Side-chain replacements in a minibinder for CheW

The target is CheW, a coupling protein that links receptors to the kinase CheA in bacterial chemotaxis.

Target sequence: MQEKDSKQLSGEMIQVVSFSLGNEEYGVEIAQVQEINRMVQITHVPRAPHFMEGVINLRGQLIPIIDLRARFGMPRVEHTKNTRIVVTEIGSKRVGMVVDAVSEVLRVPVEQVEEAPEMISGVETEYIRGVGKLGDRLIIMLDLQRVISASEKRELETLDAAAPEATAPEATAAP

The site lies mostly on strands, which supply Q15, V17, Q34 through R38, R84 and A101 through V105. Helical residues I30 and A31 and loop residues V33, K81 and N82 complete it, giving a mixture of nonpolar and charged surface. The binder has 75 residues and meets the site mainly with its second helix.

Starting binder sequence: DRILNLFRPFIREEFRKYFGDFIGYPDGERVLRVKMMVKLDKFVKKHNLNEDEFQKGVIIIDEVLKEFVEAWRAQ

Predicted starting complex, target first:
């Protein structure tokens, strides 16, 4: 009952999909998320930008995959059973982002989202919408529309047009 | 198959809890679907289920979402 009332009147709450990269917890507004997928085989793209893993075939659609660890200057790690792909829409393109694990959907009051400190380890402040505080948890809020620059978006659009059609292993997701 | 018999009741109960909170807002169906996929992922991990079983759960999510939306529109 109380949760229902909060949602009905909570124009000041945002819903966040939380995920981990390394030892830190990040979040993105759920409105920016198209779907969550388990890892599938990524097809390497020759001469791809260093922040890019390659492409996947998701139900017949080729999706470029961005390595957030590489974008944030973090060491690469092997994928595990917990590794997930967060699919978002940037401009008119679907883009997948690899994260270490997806945790949950959280509600964060907007007044608990504070400006990020100018120096957050390994992450440029322009990618950061703010820092959400939920009890003892600090959630680094990202704006996925800022993670990829305008020139990089054009680069991805060019690469997407040249990506091999139907040569990427198809994800065996349900229709 | 015993674990899969838990999917449908689990998913229906989660929709019962949250459907009214999302329907009627812009992108509410998509947002609810993402929320349910995250919950399904936790359920699959908890029960050590495989990728095929996760995909079956996604199908059930889409079926149940359609049922709830159709019932809501019929009001």
């Amino acid at each position: 009952m109380q949760e229902k009332d909060s949602k009905q009147l909570s124009g000041e709450m945002i819903q966040v999909v939380s995920f981990s990269l390394g030892n830190e917890e990040y979040g993105v507004e759920i409105a920016q998320v198209q779907e969550i997928n388990r890892m599938v085989q990524i097809t390497h793209v020759p001469r791809a930008p260093h922040f890019m893993e390659g492409v996947i075939n998701l139900r017949g659609q080729l999706i470029p995959i961005i390595d957030l660890r590489a974008r944030f200057g973090m060491p690469r790690v092997e994928h595990t059973k917990n590794t997930r792909i967060v699919v978002t829409e940037i401009g008119s393109k679907r883009v997948g982002m690899v994260v270490d694990a997806v945790s949950e959907v959280l509600r964060v009051p907007v007044e608990q989202v504070e400006e990020a400190p100018e120096m957050i380890s390994g992450v440029e402040t322009e990618y950061i919408r703010g820092v959400g505080k939920l009890g003892d948890r600090l959630i680094i809020m990202l704006d996925l529309q800022r993670v990829i620059s305008a020139s990089e978006k054009r680069e991805l659009e060019t690469l997407d047009a040249a990506a091999p059609e139907a040569t990427a292993p198809e994800a065996t997701a349900a229709p | 198959d015993r674990i899969l018999n838990l999917f449908r009741p689990f998913i229906r109960e989660e929709f019962r809890k949250y459907f009214g909170d999302f329907i009627g807002y812009p992108d509410g169906e998509r947002v609810l679907r993402v929320k349910m996929m995250v919950k399904l992922d936790k359920f699959v991990k908890k029960h050590n289920l495989n990728e095929d079983e996760f995909q079956k759960g996604v199908i059930i999510i889409d079926e149940v979402l359609k049922e709830f939306v159709e019932a809501w529109r019929a009001q």

All structures and binding effects here are computed, not measured, and may be mistaken. Each variant is built on the best design so far and compared with it, and replacements always refer to the binder.

We begin with V34T, in the second helix, and predicted affinity decreases. The valine rests against target I30 and V33, whereas the threonine variant cannot be placed on the target with confidence. Threonine has nearly the same shape but swaps a methyl for a hydroxyl, which probably suits this nonpolar spot poorly. The valine stays.

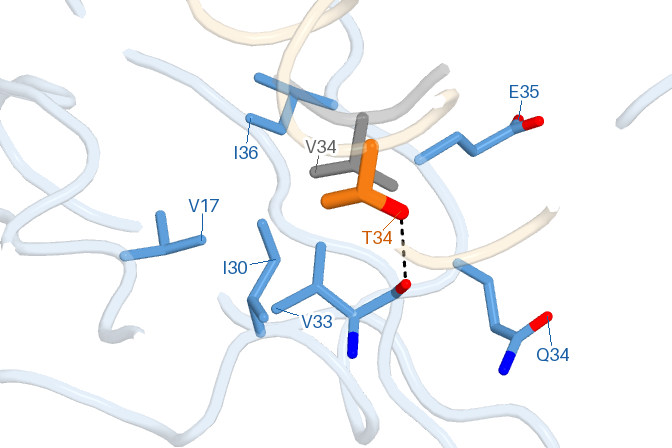
V34T near target I30, V33 and Q34, with the old side chain in gray, the new one in orange and target residues in blue. Throughout, dashed lines are the polar contacts of just the one model drawn; some don't hold up in repeat predictions, and the text doesn't count them.

F15L, in the first helix, gives a large increase in predicted affinity. Neither side chain touches the target consistently, but the binder shifts. Its D21 gains a hydrogen bond to target Q15, and its Y25 settles against target I30 and A31. Meanwhile, binder F22 leaves target Q15, and binder D41 and F54 lose contacts with target R38. The smaller leucine may alter how the helices fit together, though the contacts do not establish a cause. F15L is carried forward.

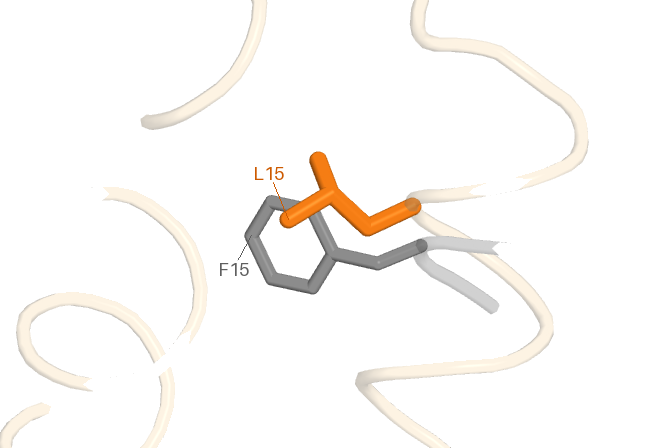
F15L, with no target residue close enough to be drawn.

The pair K35L and Q55R is strongly disfavored by the calculation. Binder K35 hydrogen-bonds to target Q15 and lies against V105, while Q55, in the binder's third helix, grazes target R38. The variant has no reliable bound model. Leucine cannot make the hydrogen bond, and the new arginine could repel target R38, but the two effects cannot be separated.

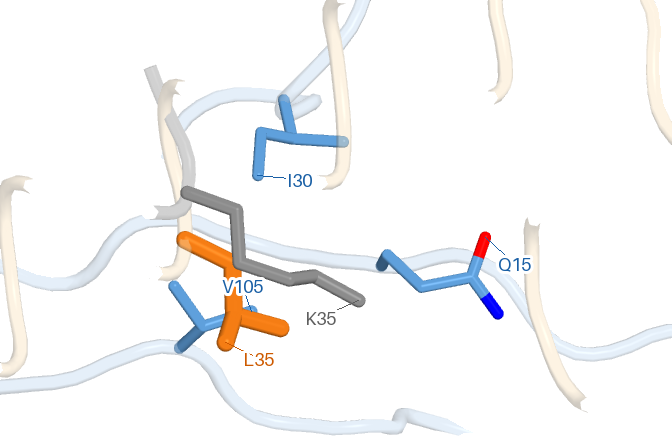
K35L beside target Q15, I30 and V105.

With V34T and K35F together, predicted affinity falls sharply. The original pair touches target I30, V33, Q34, Q15 and V105, and the new pair yields no dependable placement. Since threonine was already unfavorable alone in the starting design, this says little about phenylalanine at binder position 35.

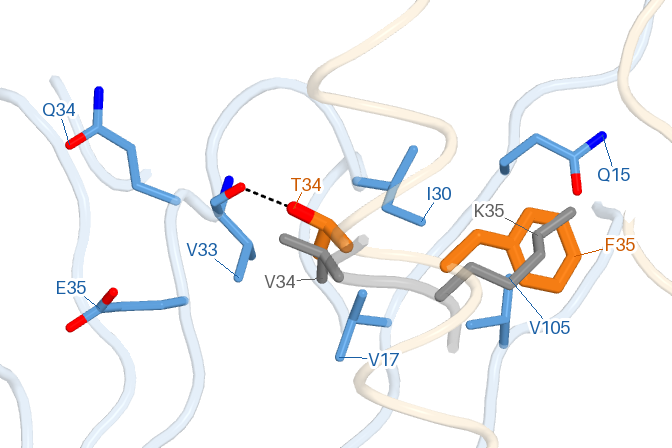
V34T and K35F among target Q15, I30, V33, Q34 and V105.

Combining Y25W with E51K also brings a large decrease in predicted affinity. The binder's loop tyrosine touches target I30 and A31, but tryptophan finds no lasting contact. In the third helix, binder E51 forms salt bridges with target R38 and R84, whereas lysine only brushes R38, M39 and V40, and the binder moves. Reversing a charge beside two arginines is a plausible cause, although the tryptophan may contribute.

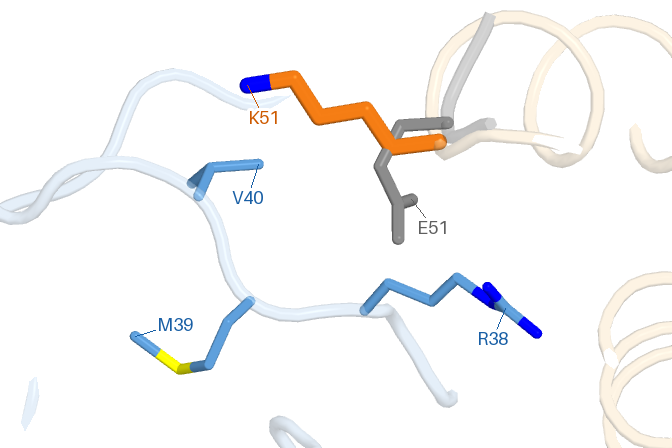
E51K near target R38, M39 and V40, with the old binder laid onto the new pose.

K45V, in the second helix, is heavily disfavored by the calculation. The lysine sits near the like charge of target R84, but it also hydrogen-bonds to the backbone of target V102. Valine hardly reaches target N82 and R84, and the shifted binder loses its D21 and Y25 contacts. The lysine's reach and hydrogen bond may be worth more than the repulsion costs.

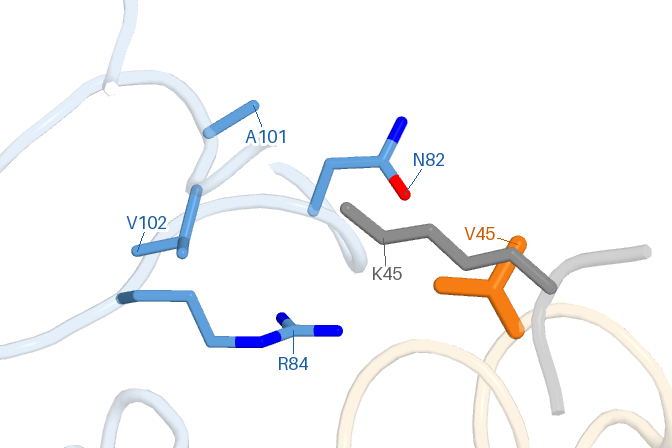
K45V with target N82, R84, A101 and V102.

Predicted affinity drops steeply with D41L, one turn back along the same helix. The aspartate's salt bridge with target R84 gives way to a leucine contact with target V102. Again the binder shifts and its D21 and Y25 disengage. The added nonpolar contact apparently cannot make up for the lost charge pair.

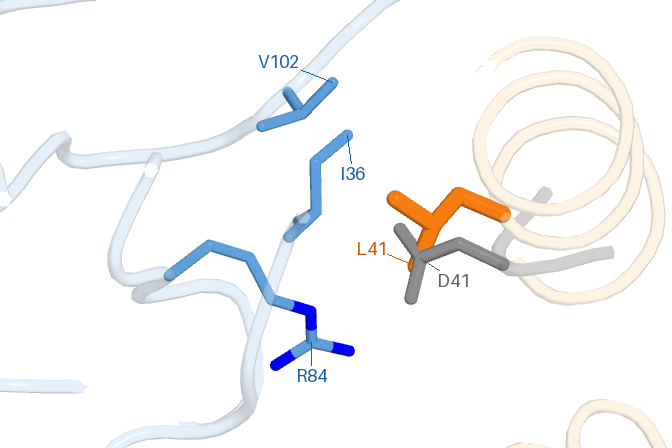
D41L alongside target I36, R84 and V102.

For E51R, the calculation gives a large decrease in affinity. The glutamate pairs with target R38 and R84, and with arginine in its place the binding position becomes uncertain. This single replacement supports the reading of E51K: these target arginines seem to need an opposite charge facing them.

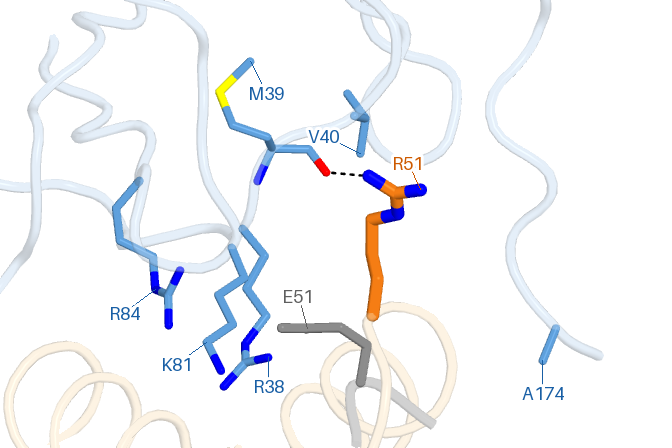
E51R near target R38, V40, K81 and R84.

R30L, in the second helix, greatly lowers predicted affinity. The arginine hydrogen-bonds to the backbone of target A31 and V33 and lies along Q34. The leucine variant gives no trustworthy complex. Exposed backbone carbonyls make good partners for arginine, and a leucine side chain has no hydrogen bond to offer them.

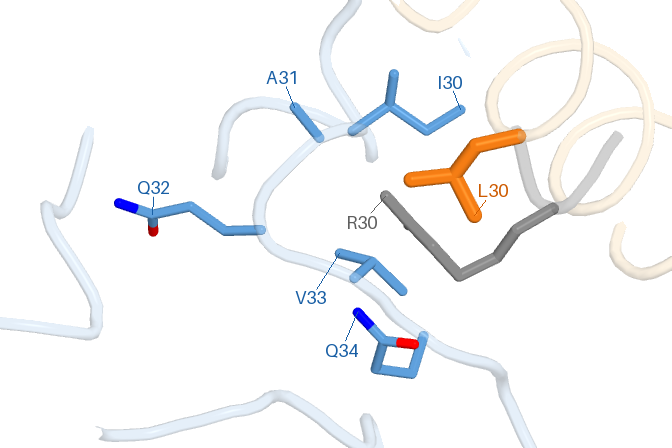
R30L beside target A31, V33 and Q34.

The calculation strongly disfavors K42G. This second-helix lysine forms a salt bridge with target E104, and glycine keeps no regular contact. Binder D21 and Y25 lose their partners, while F22 and F54 regain theirs. Glycine also tends to destabilize helices, so the cost could come from the missing charge, a looser helix or both.

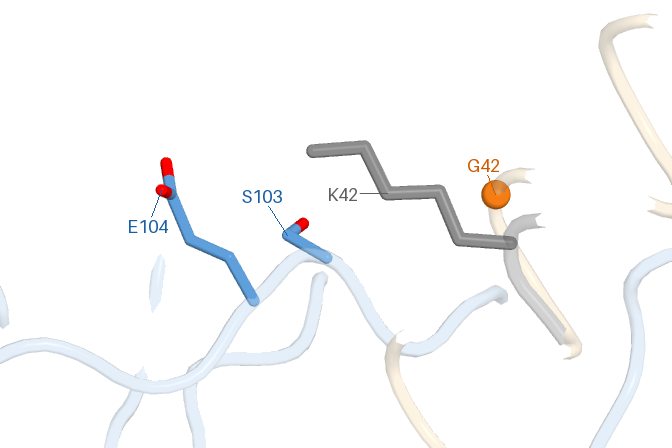
K42G next to target S103 and E104.

V34K with V38F makes predicted affinity much lower. Binder V34 touches target I30, V33 and Q34, and one turn along, binder V38 touches target V102, E104 and V105. No convincing bound arrangement emerges for the variant. A charge in the first spot or a bulky ring in the second could disrupt the fit, and this pair cannot tell us which does.

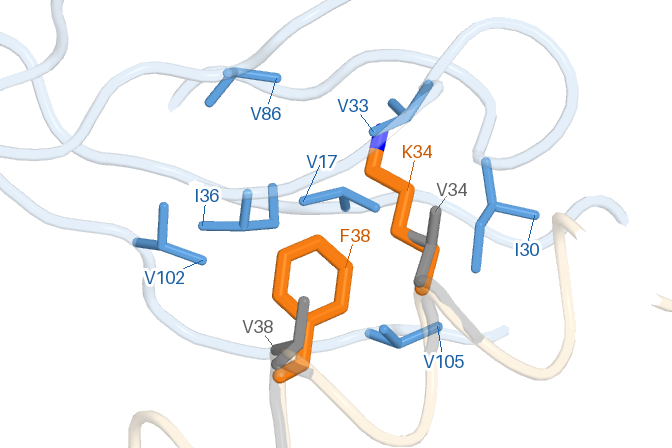
V34K and V38F near target V17, I30, V33, V102 and V105, with the variant laid onto the earlier design's pose.

D21N and N48D together produce a large fall in predicted affinity. Binder D21, in the first helix, hydrogen-bonds to target Q15, but asparagine does not hold that contact. At binder loop position 48, old and new side chains alike only skim target K81, so no salt bridge appears. Binder Y25 also leaves target I30 and A31. These losses may matter, but they do not readily explain so large an effect.

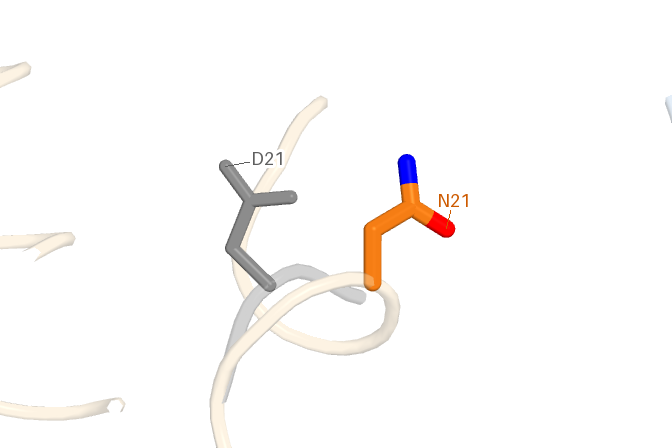
D21N, with the old binder laid onto the new pose and no target residue near enough to draw.

On its own, K35Y decreases predicted affinity. Tyrosine keeps the lysine's contact with target V105 and adds I30, but gives up the hydrogen bond to target Q15. Binder D21 and Y25 lose their contacts as F22 returns to target Q15. The ring may suit the nonpolar surface chemically yet be too bulky for the surrounding arrangement.

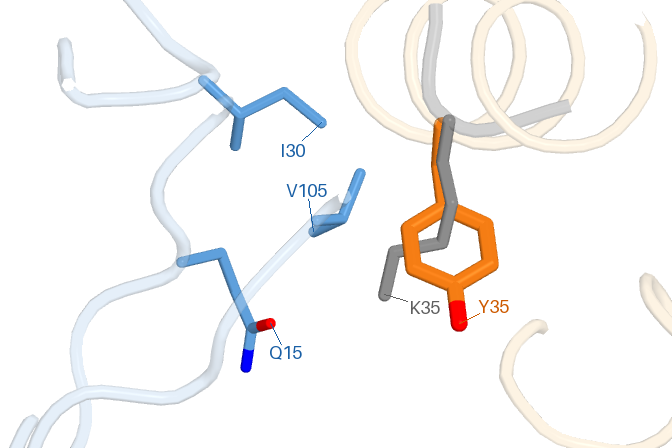
K35Y with target Q15, I30 and V105.

The combination of D21F and E51F is strongly disfavored in the calculation. Phenylalanine at binder position 21 loses the hydrogen bond to target Q15 and finds no stable substitute. At position 51 it trades the salt bridges with target R38 and R84 for contacts with V40 and L58. The binder shifts, bringing its R33 near the like charge of target R59. Neither replacement is isolated, but the result fits a preference for an acid at binder position 51.

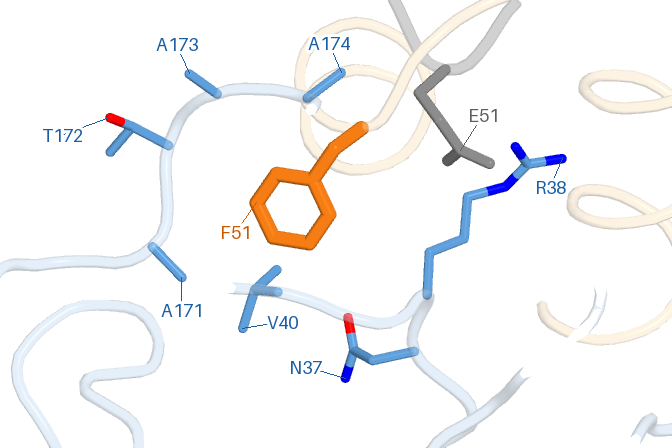
E51F near target N37, R38 and V40.

With F54Y and Q55D, both in the third helix, predicted affinity increases. Where phenylalanine had no persistent contact, tyrosine lies against target R38 and R84. Where glutamine only grazed target R38, aspartate forms a salt bridge. Binder N48 gains a hydrogen bond to target K81 and binder K35 reaches target I30, while binder K45 loses both its backbone bond and its closeness to target R84. An acid and a polar aromatic ring are reasonable partners for arginines, though their shares of the gain are unknown. Both join the best design so far.

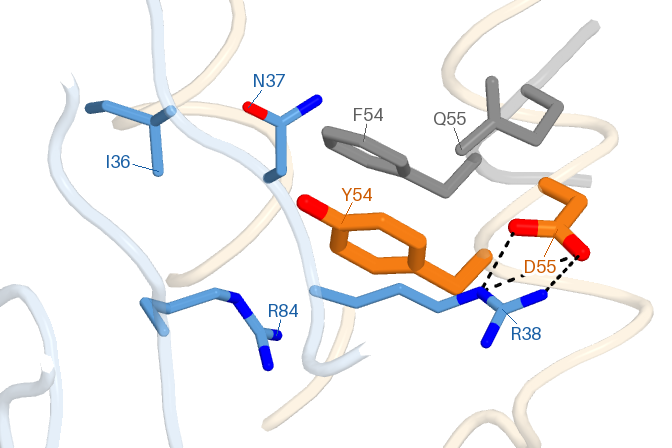
F54Y and Q55D beside target N37, R38 and R84.

V38Y causes a large decrease in predicted affinity. Tyrosine still touches target E104 and V105 but loses the valine's contact with V102. Farther away, binder D21 and Y25 lose hydrogen bonds to target Q15, and the tyrosine at 25 leaves target I30. The new ring is probably too large to sit where valine does.

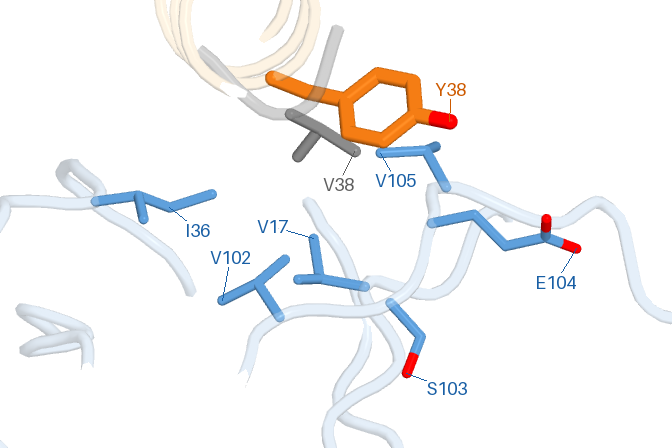
V38Y among target V17, I36, V102, E104 and V105.

V38L leaves predicted affinity essentially unchanged. Leucine retains target V102 and E104 and exchanges V105 for I36. This spot seems to accept a slightly larger aliphatic side chain much more readily than an aromatic one. With no clear gain, valine is kept.

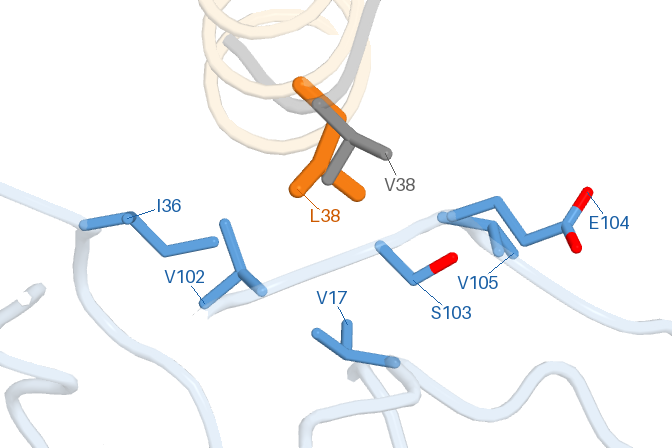
V38L among target V17, I36, V102, E104 and V105.

F22H together with K35I is favored by the calculation. Histidine in the first helix hydrogen-bonds to target Q15, where phenylalanine had no steady partner. Isoleucine keeps the lysine's contacts with target I30 and V105, drops its bond to Q15 and removes a positive charge near target R107. Binder K45 recovers its bond to the backbone of target V102. Binder D21 and Y25 lose their bonds to target Q15 and the tyrosine leaves I30, so those contacts are evidently dispensable here. Histidine may take over the lysine's polar role while isoleucine covers the nonpolar surface, but neither is tested alone. Both are kept.

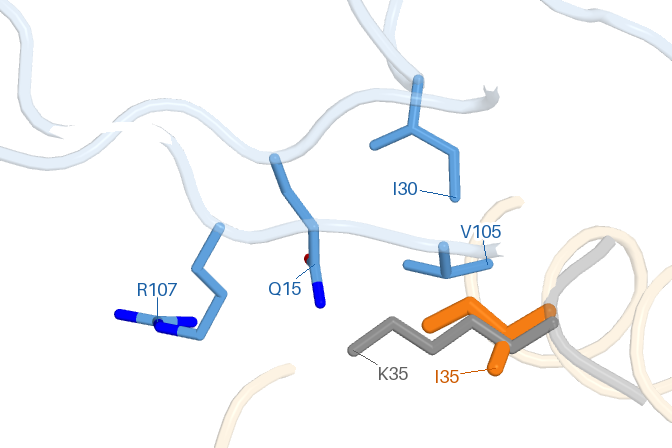
K35I near target Q15, I30, V105 and R107.

The best design overall carries F15L, F22H, K35I, F54Y and Q55D. Its predicted affinity is far higher than that of the starting design, and its interface is modelled with confidence.

Final binder sequence: DRILNLFRPFIREELRKYFGDHIGYPDGERVLRVIMMVKLDKFVKKHNLNEDEYDKGVIIIDEVLKEFVEAWRAQ

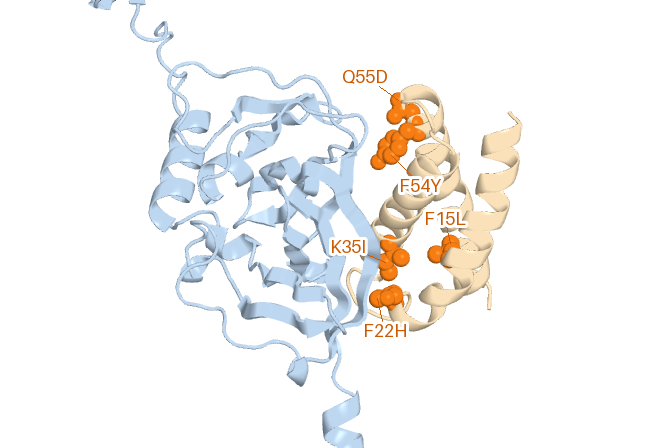
The whole final complex, with the target in pale blue, the binder in pale orange and side chains that differ from the start as orange spheres.

Against this target, the predictions favor compact aliphatic side chains along the binder's second helix. Binder V31, V34, I35 and V38 cover the surface formed by target V17, I30, V33, V102 and V105, with binder M37 against target I36. Position 34 does better with valine than threonine, position 38 accepts valine or leucine, and tyrosine is disfavored at both 35 and 38. Isoleucine at binder position 35 is favored in company with H22, which supplies a hydrogen bond to target Q15.

Around that patch, the predictions favor keeping binder R30 and K45, which reach target backbone at V33 and V102. They also favor lysine over glycine at binder position 42, although its salt bridge is not among the final contacts. Target R38 and R84 are best met by acids at binder positions 41 and 51, supported by the Y54 and D55 pair, with binder N48 bonding to nearby target K81. Away from the interface, leucine is strongly preferred to phenylalanine at binder position 15. The main things to avoid, by these calculations, are positive charge facing the target's arginines, bulky rings in the nonpolar patch, and nonpolar replacements that leave a salt bridge or backbone hydrogen bond unmade.